Biochemist: A tryptophan sits in the first strand of this site, on the ribosomal-protein-S5p-alanine acetyltransferase from Streptococcus.

The target sequence is MKAPLGVWAICSQDNQEMIGSIKFEKIDEIKKEAEIGYFLKKDSWSQGFMTEVVTKLCQLSFEEFGLKQLSIITHLENQASQKVALKSGFNLVRQFKGSDRYTRKMRDYLEFRYIKGEFNE

The starting minibinder, 94 residues long, is SIIIVIEFPWGDFLFDLWQKAIDLVYKFQDRDEDDDDDDDEDEVYKFLNIVYEFVQNGETFDEEDEEEFEELFEEIEDDDEDAEKFLRKDFERP

Predicted structure:
Amino acid sequence: MKAPLGVWAICSQDNQEMIGSIKFEKIDEIKKEAEIGYFLKKDSWSQGFMTEVVTKLCQLSFEEFGLKQLSIITHLENQASQKVALKSGFNLVRQFKGSDRYTRKMRDYLEFRYIKGEFNE
Amino acid sequence: SIIIVIEFPWGDFLFDLWQKAIDLVYKFQDRDEDDDDDDDEDEVYKFLNIVYEFVQNGETFDEEDEEEFEELFEEIEDDDEDAEKFLRKDFERP
């Protein structure tokens, strides 16, 4: 099994243009768990693209990379990311407060988890 | 059309630089709507596309290419002094 590189480009199949990226924010090699982060250009939002990508990464993570769990952590205000997590089969497991590493504001976060076996038992 | 997820080639330089760029996109996308966020985000996308096309074309990568990519990225960082605060921890690699 190939160790994950942890960063991928998301590209339109039609013209090969990059429209976003997905990556592992953290990997716990002992627990075989990883947190994923992602973005798409605003022009590409709301078309199911990220859900497709996240679903594919889950399959690769469980089948090829040997991971047992994935998580998505997103801001309470980020409805688009929350929808992606839910549509990709993740379950909301907690809400917590933390400092946003980018803006330094205290913000509410949601944590979503997907455990191997919930898709294909 | 189907979205292709392209595996990023293994290499500490490109990997690190790409992760820093993604962190900037996260920052810029956190502010939706009304502001000048499109301009800042577009610069990051231009950089990411340059790296992506380089990787996809299978071009040989040397120290001059590394310096060129660093200069491009520094131009983006100079527009936003807080960008350096968003550096992410590396993957677990010995």

How should I read the results?

Structural biologist: Every structure and binding outcome here is computed from a modelled interface, and none is measured. Each mutant is built on, and compared with, the best so far: the working design.

Biochemist: What does D32M/E41K do, in a binder loop and helix 2?

Structural biologist: The start has no reliable placement on the target, so neither old residue has a known partner. The mutant is less likely to bind, by the model. It also lacks a dependable pose, leaving no contacts to explain why.

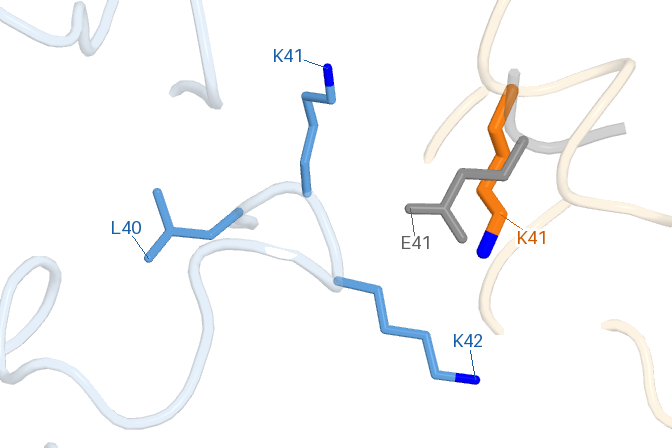
E41K near target L40, K41 and K42, with the old side chain gray, the new one orange and target residues blue. Throughout, dashed lines are the polar contacts of just the one model drawn; the text goes by what most predictions agree on, which may be fewer bonds.

Biochemist: And Q56A/K85E/F86Y, in helices 2 and 4?

Structural biologist: These have no assignable contacts either. The predicted chance of binding is about the same, and the placement remains uncertain.

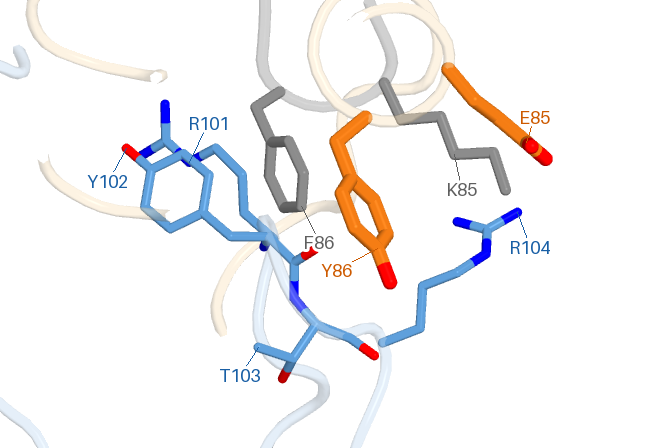
K85E and F86Y beside target R101, Y102, T103 and R104.

Biochemist: What about I3V/I4S/R88Y?

Structural biologist: Both isoleucines lie in strand 1 and the arginine in a loop, all without known partners. The model sees little difference, and still cannot settle on a pose.

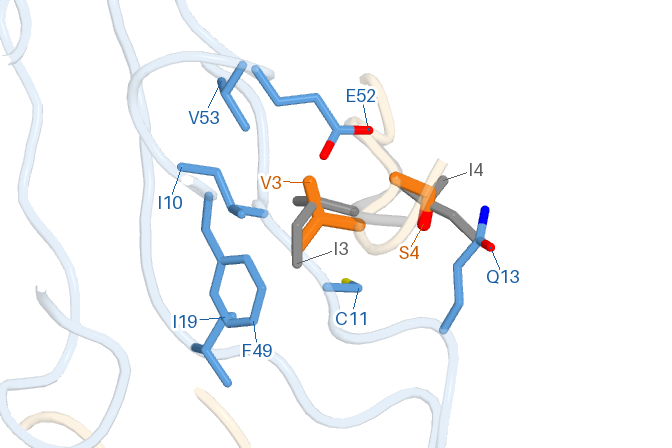
I3V and I4S with target I10, C11, Q13 and F49.

Biochemist: How does L48K fare?

Structural biologist: It puts a charge in place of a helix 2 leucine whose contacts are unknown. Binding becomes less likely, by the model. Without a trustworthy pose the cause is open, though lysine generally suits burial poorly.

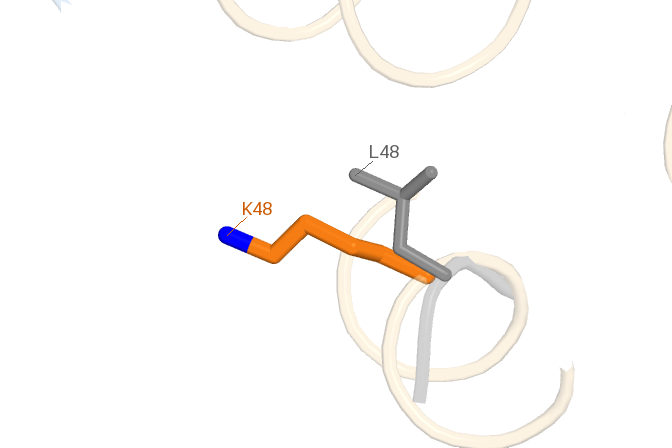
L48K, with the old binder laid onto the new pose and no target residue close enough to draw.

Biochemist: And Y45F, in the same helix?

Structural biologist: It removes the hydroxyl from a tyrosine with no established partner. The model rates this mutant more likely to bind, and it becomes the working design. A pose emerges, with binder F45 against target I19, G20, F39 and K41. That largely nonpolar patch probably favors a ring with no hydroxyl to bury.

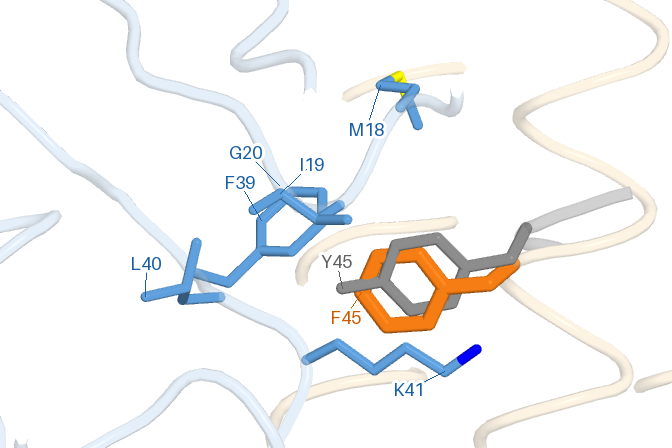
Y45F among target I19, G20, F39 and K41.

Biochemist: What happens with I2M, near the binder's N-terminus?

Structural biologist: I2 rests against target Q13, and their backbones share a hydrogen bond. Predicted binding is essentially unchanged. The methionine trades Q13 for target F49, perhaps an even exchange, and is not kept.

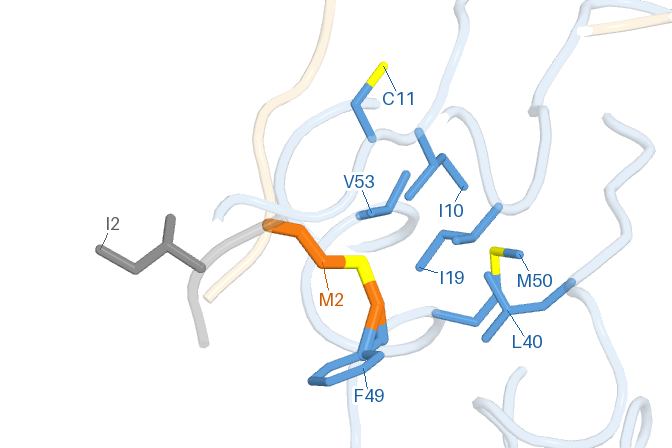
I2M near target I10, C11, F49 and V53.

Biochemist: And the same substitution within I2M/F8I/P94Q?

Structural biologist: Binder F8, in the loop after strand 1, bonds through its backbone to target V7 and touches A9; P94 has no lasting contact. This one is more likely to bind, by the model, and all three substitutions carry forward. M2 holds the backbone bond to target Q13, while I8 keeps its own and nestles against V7, W8 and A9. A branched side chain may fit that strand better, but its effect isn't isolated.

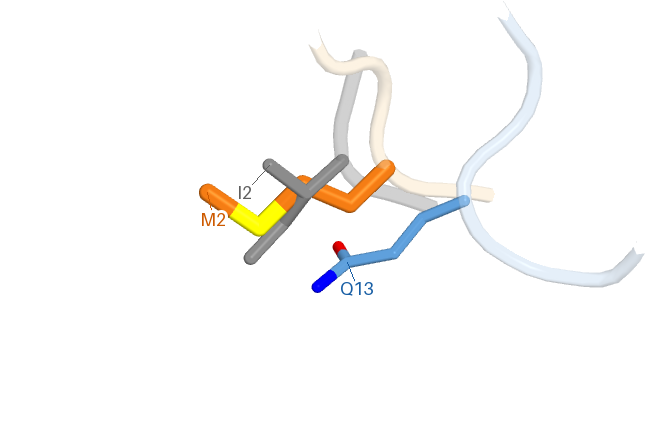
I2M beside target Q13.

Biochemist: What comes of I4T/W18Y/E63K?

Structural biologist: Binder I4 pairs with the backbone of target C11 and touches C11 and Q13. W18, in helix 1, lies on target V7 and M18, while E63, in helix 3, has no regular partner. The modelled likelihood of binding rises, making this the working design. T4 preserves the backbone pairing, and Y18 keeps the packing while adding a hydrogen bond to target S21. The binder's N-terminus also gains bonds to target Q13, so the credit may be shared.

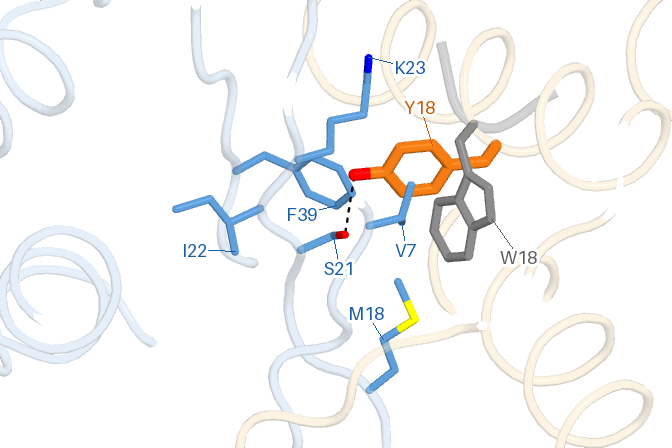
W18Y with target V7, M18 and S21.

Biochemist: What about S1A/Y18R?

Structural biologist: Binder S1 bonds through its backbone to target Q13, and Y18 has the contacts just described. By the model, the pair is less likely to bind. A1 only grazes target E52, and R18 finds no stable partner. A flexible, charged chain is probably a poor replacement for a ring on valine and methionine, though the lost Q13 bond could also matter.

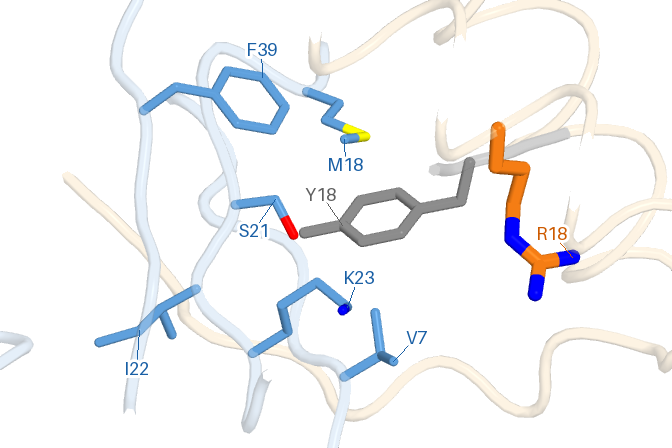
Y18R near target V7, M18 and S21.

Biochemist: And F15Y/D23E, both in helix 1?

Structural biologist: Binder F15 leans on target V7, and D23 just brushes Y102. The prediction hardly moves, so the working design stands. Y15 still meets target V7 and E23 only skims R101 and Y102, so the added atoms apparently contribute little.

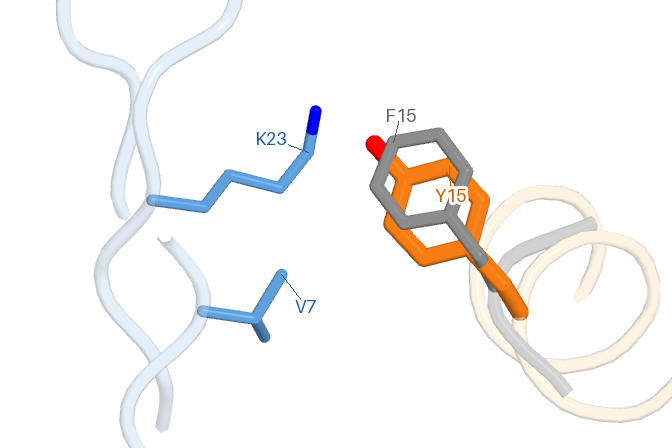
F15Y between target V7 and K23.

Biochemist: How about V5M/I6Y/L48S?

Structural biologist: In strand 1, binder V5 contacts target W8 and V53, and I6 pairs with the A9 backbone. L48 sits against target M18 and F39. The mutant is far less likely to bind, by the model. M5 extends to target K56 and L57 and Y6 reaches C11, but S48 loses F39 and scarcely meets M18. I suspect serine leaves a hydrophobic patch uncovered, although the other substitutions may contribute.

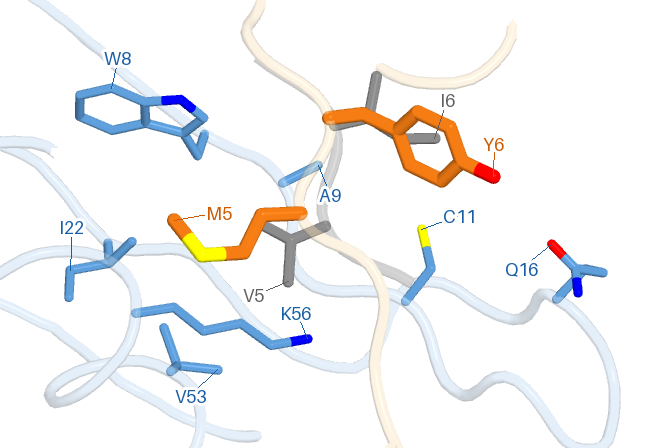
V5M and I6Y with target W8, A9, C11, V53 and K56.

Biochemist: What does I8V/F61S do?

Structural biologist: Binder I8 currently touches target W8 and A9, with its backbone bonded to V7; loop residue F61 makes no consistent contact. Binding is more likely, the model says, and both substitutions stay. V8 retains the backbone bond and the A9 contact, while S61 has no steady partner. The contacts don't explain the gain.

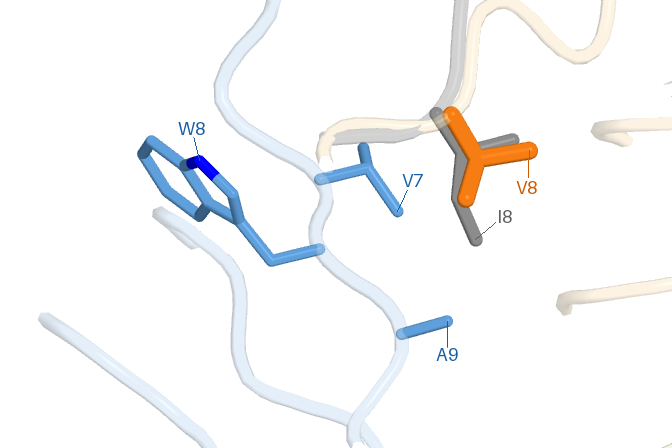
I8V against target V7, W8 and A9.

Biochemist: And I6K/W10L?

Structural biologist: Binder I6 makes its backbone bond to target A9, and W10, in the following loop, lies against V7. The model finds this mutant more likely to bind, so it becomes the working design. K6 keeps the bond and L10 hardly reaches target V7, but binder V8 now contacts V7 and W8. Removing the bulky tryptophan may let the loop settle, though neither substitution appears alone.

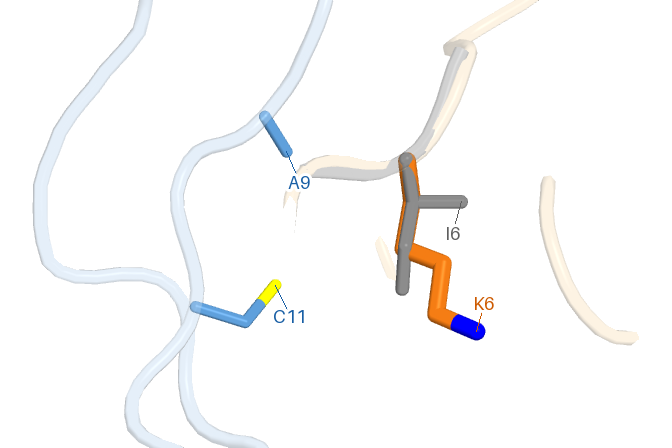
I6K beside target A9 and C11.

Biochemist: What about L10P/V25L/K27R?

Structural biologist: Besides L10's light touch on target V7, binder V25 and K27, in helix 1, meet target F39 and Y102 respectively. Binding becomes much less likely, by the model. L25 and R27 keep those partners, but P10 loses contact and the pose shifts. Binder Q29 lets go of target L40 and K42, and binder D30 approaches the similarly charged target D100. Proline's rigid backbone or the larger helix residues could be responsible.

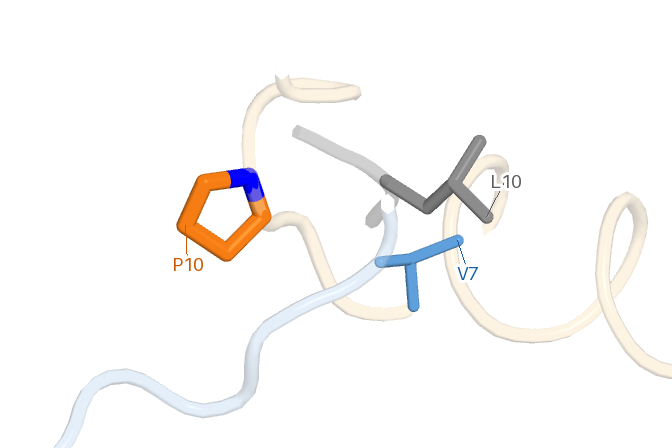
L10P near target V7.

Biochemist: And I3T/V5M/I22F?

Structural biologist: Binder I3 lies on target I10 and F49, V5 on W8 and V53, and I22, in helix 1, on F39. The mutant is about as likely to bind, by the model, and isn't retained. T3 adds hydrogen bonds to target E52 and K56, M5 again reaches K56 and L57, and F22 spreads across S21, K23, G37, Y38 and F39. Lost contacts with target Q13 may offset these gains. V5M is evidently tolerable in this company.

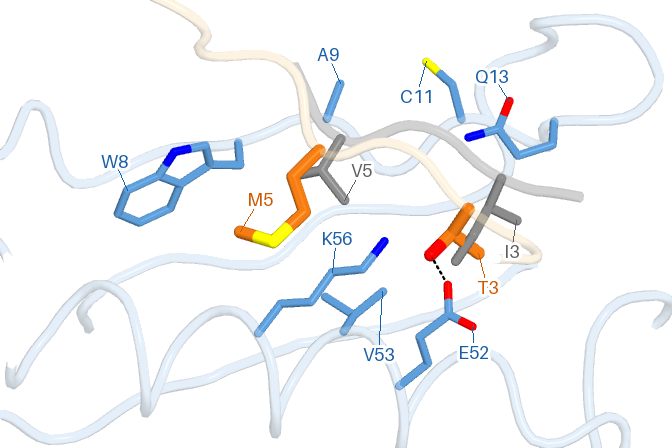
I3T and V5M with target W8, E52, V53 and K56.

Biochemist: How does I22F/E41W compare?

Structural biologist: Binder I22 touches target F39, while E41, in helix 2, lies against target K41 and K42 and bonds to the K42 backbone. The model makes binding less likely. F22 spreads as before, but binder W41 loses K42, and binder Y26 loses its packing on F39. Since I22F also occurs in a neutral mutant, I lean toward blaming the loss of an acid beside lysines, without proof.

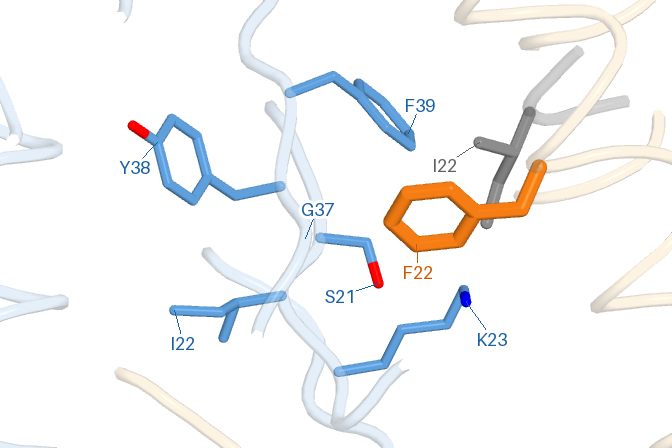
I22F over target S21, K23, G37, Y38 and F39.

Biochemist: What happens with K6H/K27R/N49R?

Structural biologist: Binder K6 pairs with the target A9 backbone, and K27 touches Y102. N49, in helix 2, rests on target M18 and hydrogen-bonds to its backbone. The predicted chance of binding drops sharply. H6 keeps its bond and adds target C11, and R27 stays on Y102, but R49 loses its bond and nearly leaves M18. Binder D30 again nears target D100, which may add repulsion.

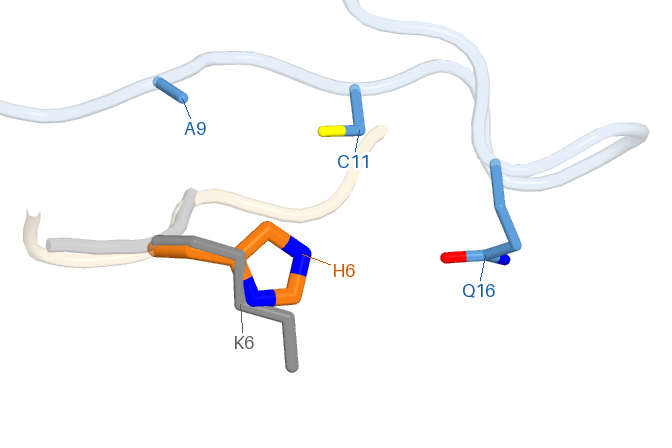
K6H beside target A9, C11 and Q16.

Biochemist: And K27R/N49R by themselves?

Structural biologist: The old partners are again target Y102 and M18. This pair too is far less likely to bind, by the model, so K6H isn't needed for the drop. Here binder R49 keeps the M18 bond and forms a salt bridge with target E17, yet sits near the positive K41, while binder F15 loses target V7 and K23. Arginine may be too long for either position. Every mutant containing K27R does much worse, but it never appears alone.

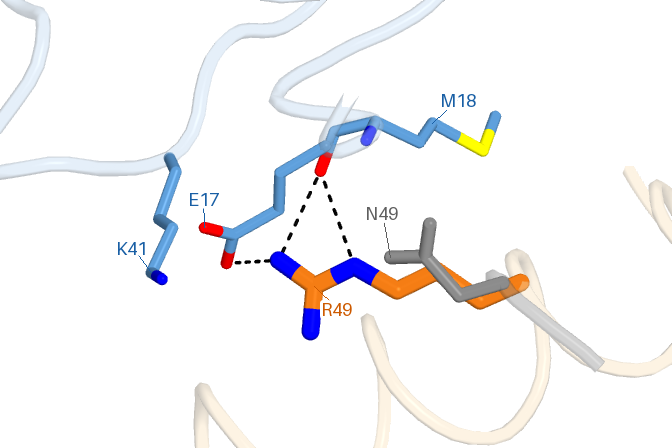
N49R with target E17, M18 and K41.

Biochemist: Which design comes out best overall?

Structural biologist: The working design reached with I6K/W10L. It carries I2M/I4T/I6K/F8V/W10L/W18Y/Y45F/F61S/E63K/P94Q, has a confidently modelled interface, and is far more likely to bind than the start, by the model.

Its sequence is SMITVKEVPLGDFLFDLYQKAIDLVYKFQDRDEDDDDDDDEDEVFKFLNIVYEFVQNGETSDKEDEEEFEELFEEIEDDDEDAEKFLRKDFERQ

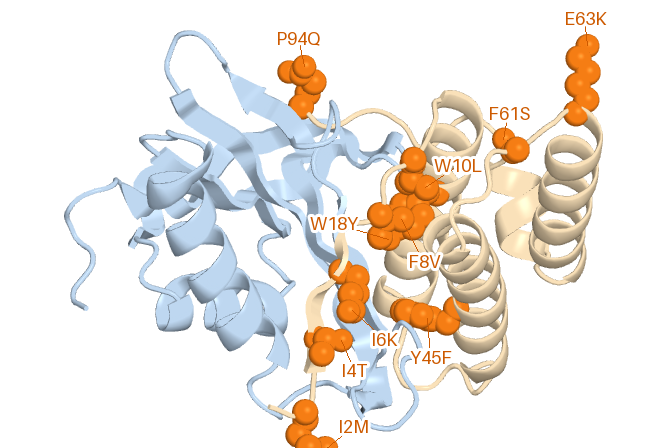
The final complex, with the target pale blue, the binder pale orange and side chains that differ from the start as orange spheres.

Biochemist: So what does this target want from a binder?

Structural biologist: The predictions favor an extended segment whose backbone, at binder positions 2, 4, 6 and 8, pairs with target Q13, C11, A9 and V7. Side chains there can vary, with compact residues at 4 and 8 in the best design, while binder I3 and V5 cover target F49 and W8.

They also favor hydrophobic cover around target M18 and F39, from binder I22, V25, Y26, L48 and especially F45, whose benefit is the only one shown by a lone substitution. Tyrosine at binder 18 combines packing with a bond to target S21, and asparagine at 49 reaches the M18 backbone. Acids face the basic rim: binder E41 beside target K41 and K42, D23 with R101, and D30 with R107.

The predictions disfavor lysine at binder 48 and, from combined substitutions only, serine there, arginine at 18, 27 or 49, proline at 10, and losing the acid at 41. Extra contacts from larger side chains do not reliably make predicted binding more likely.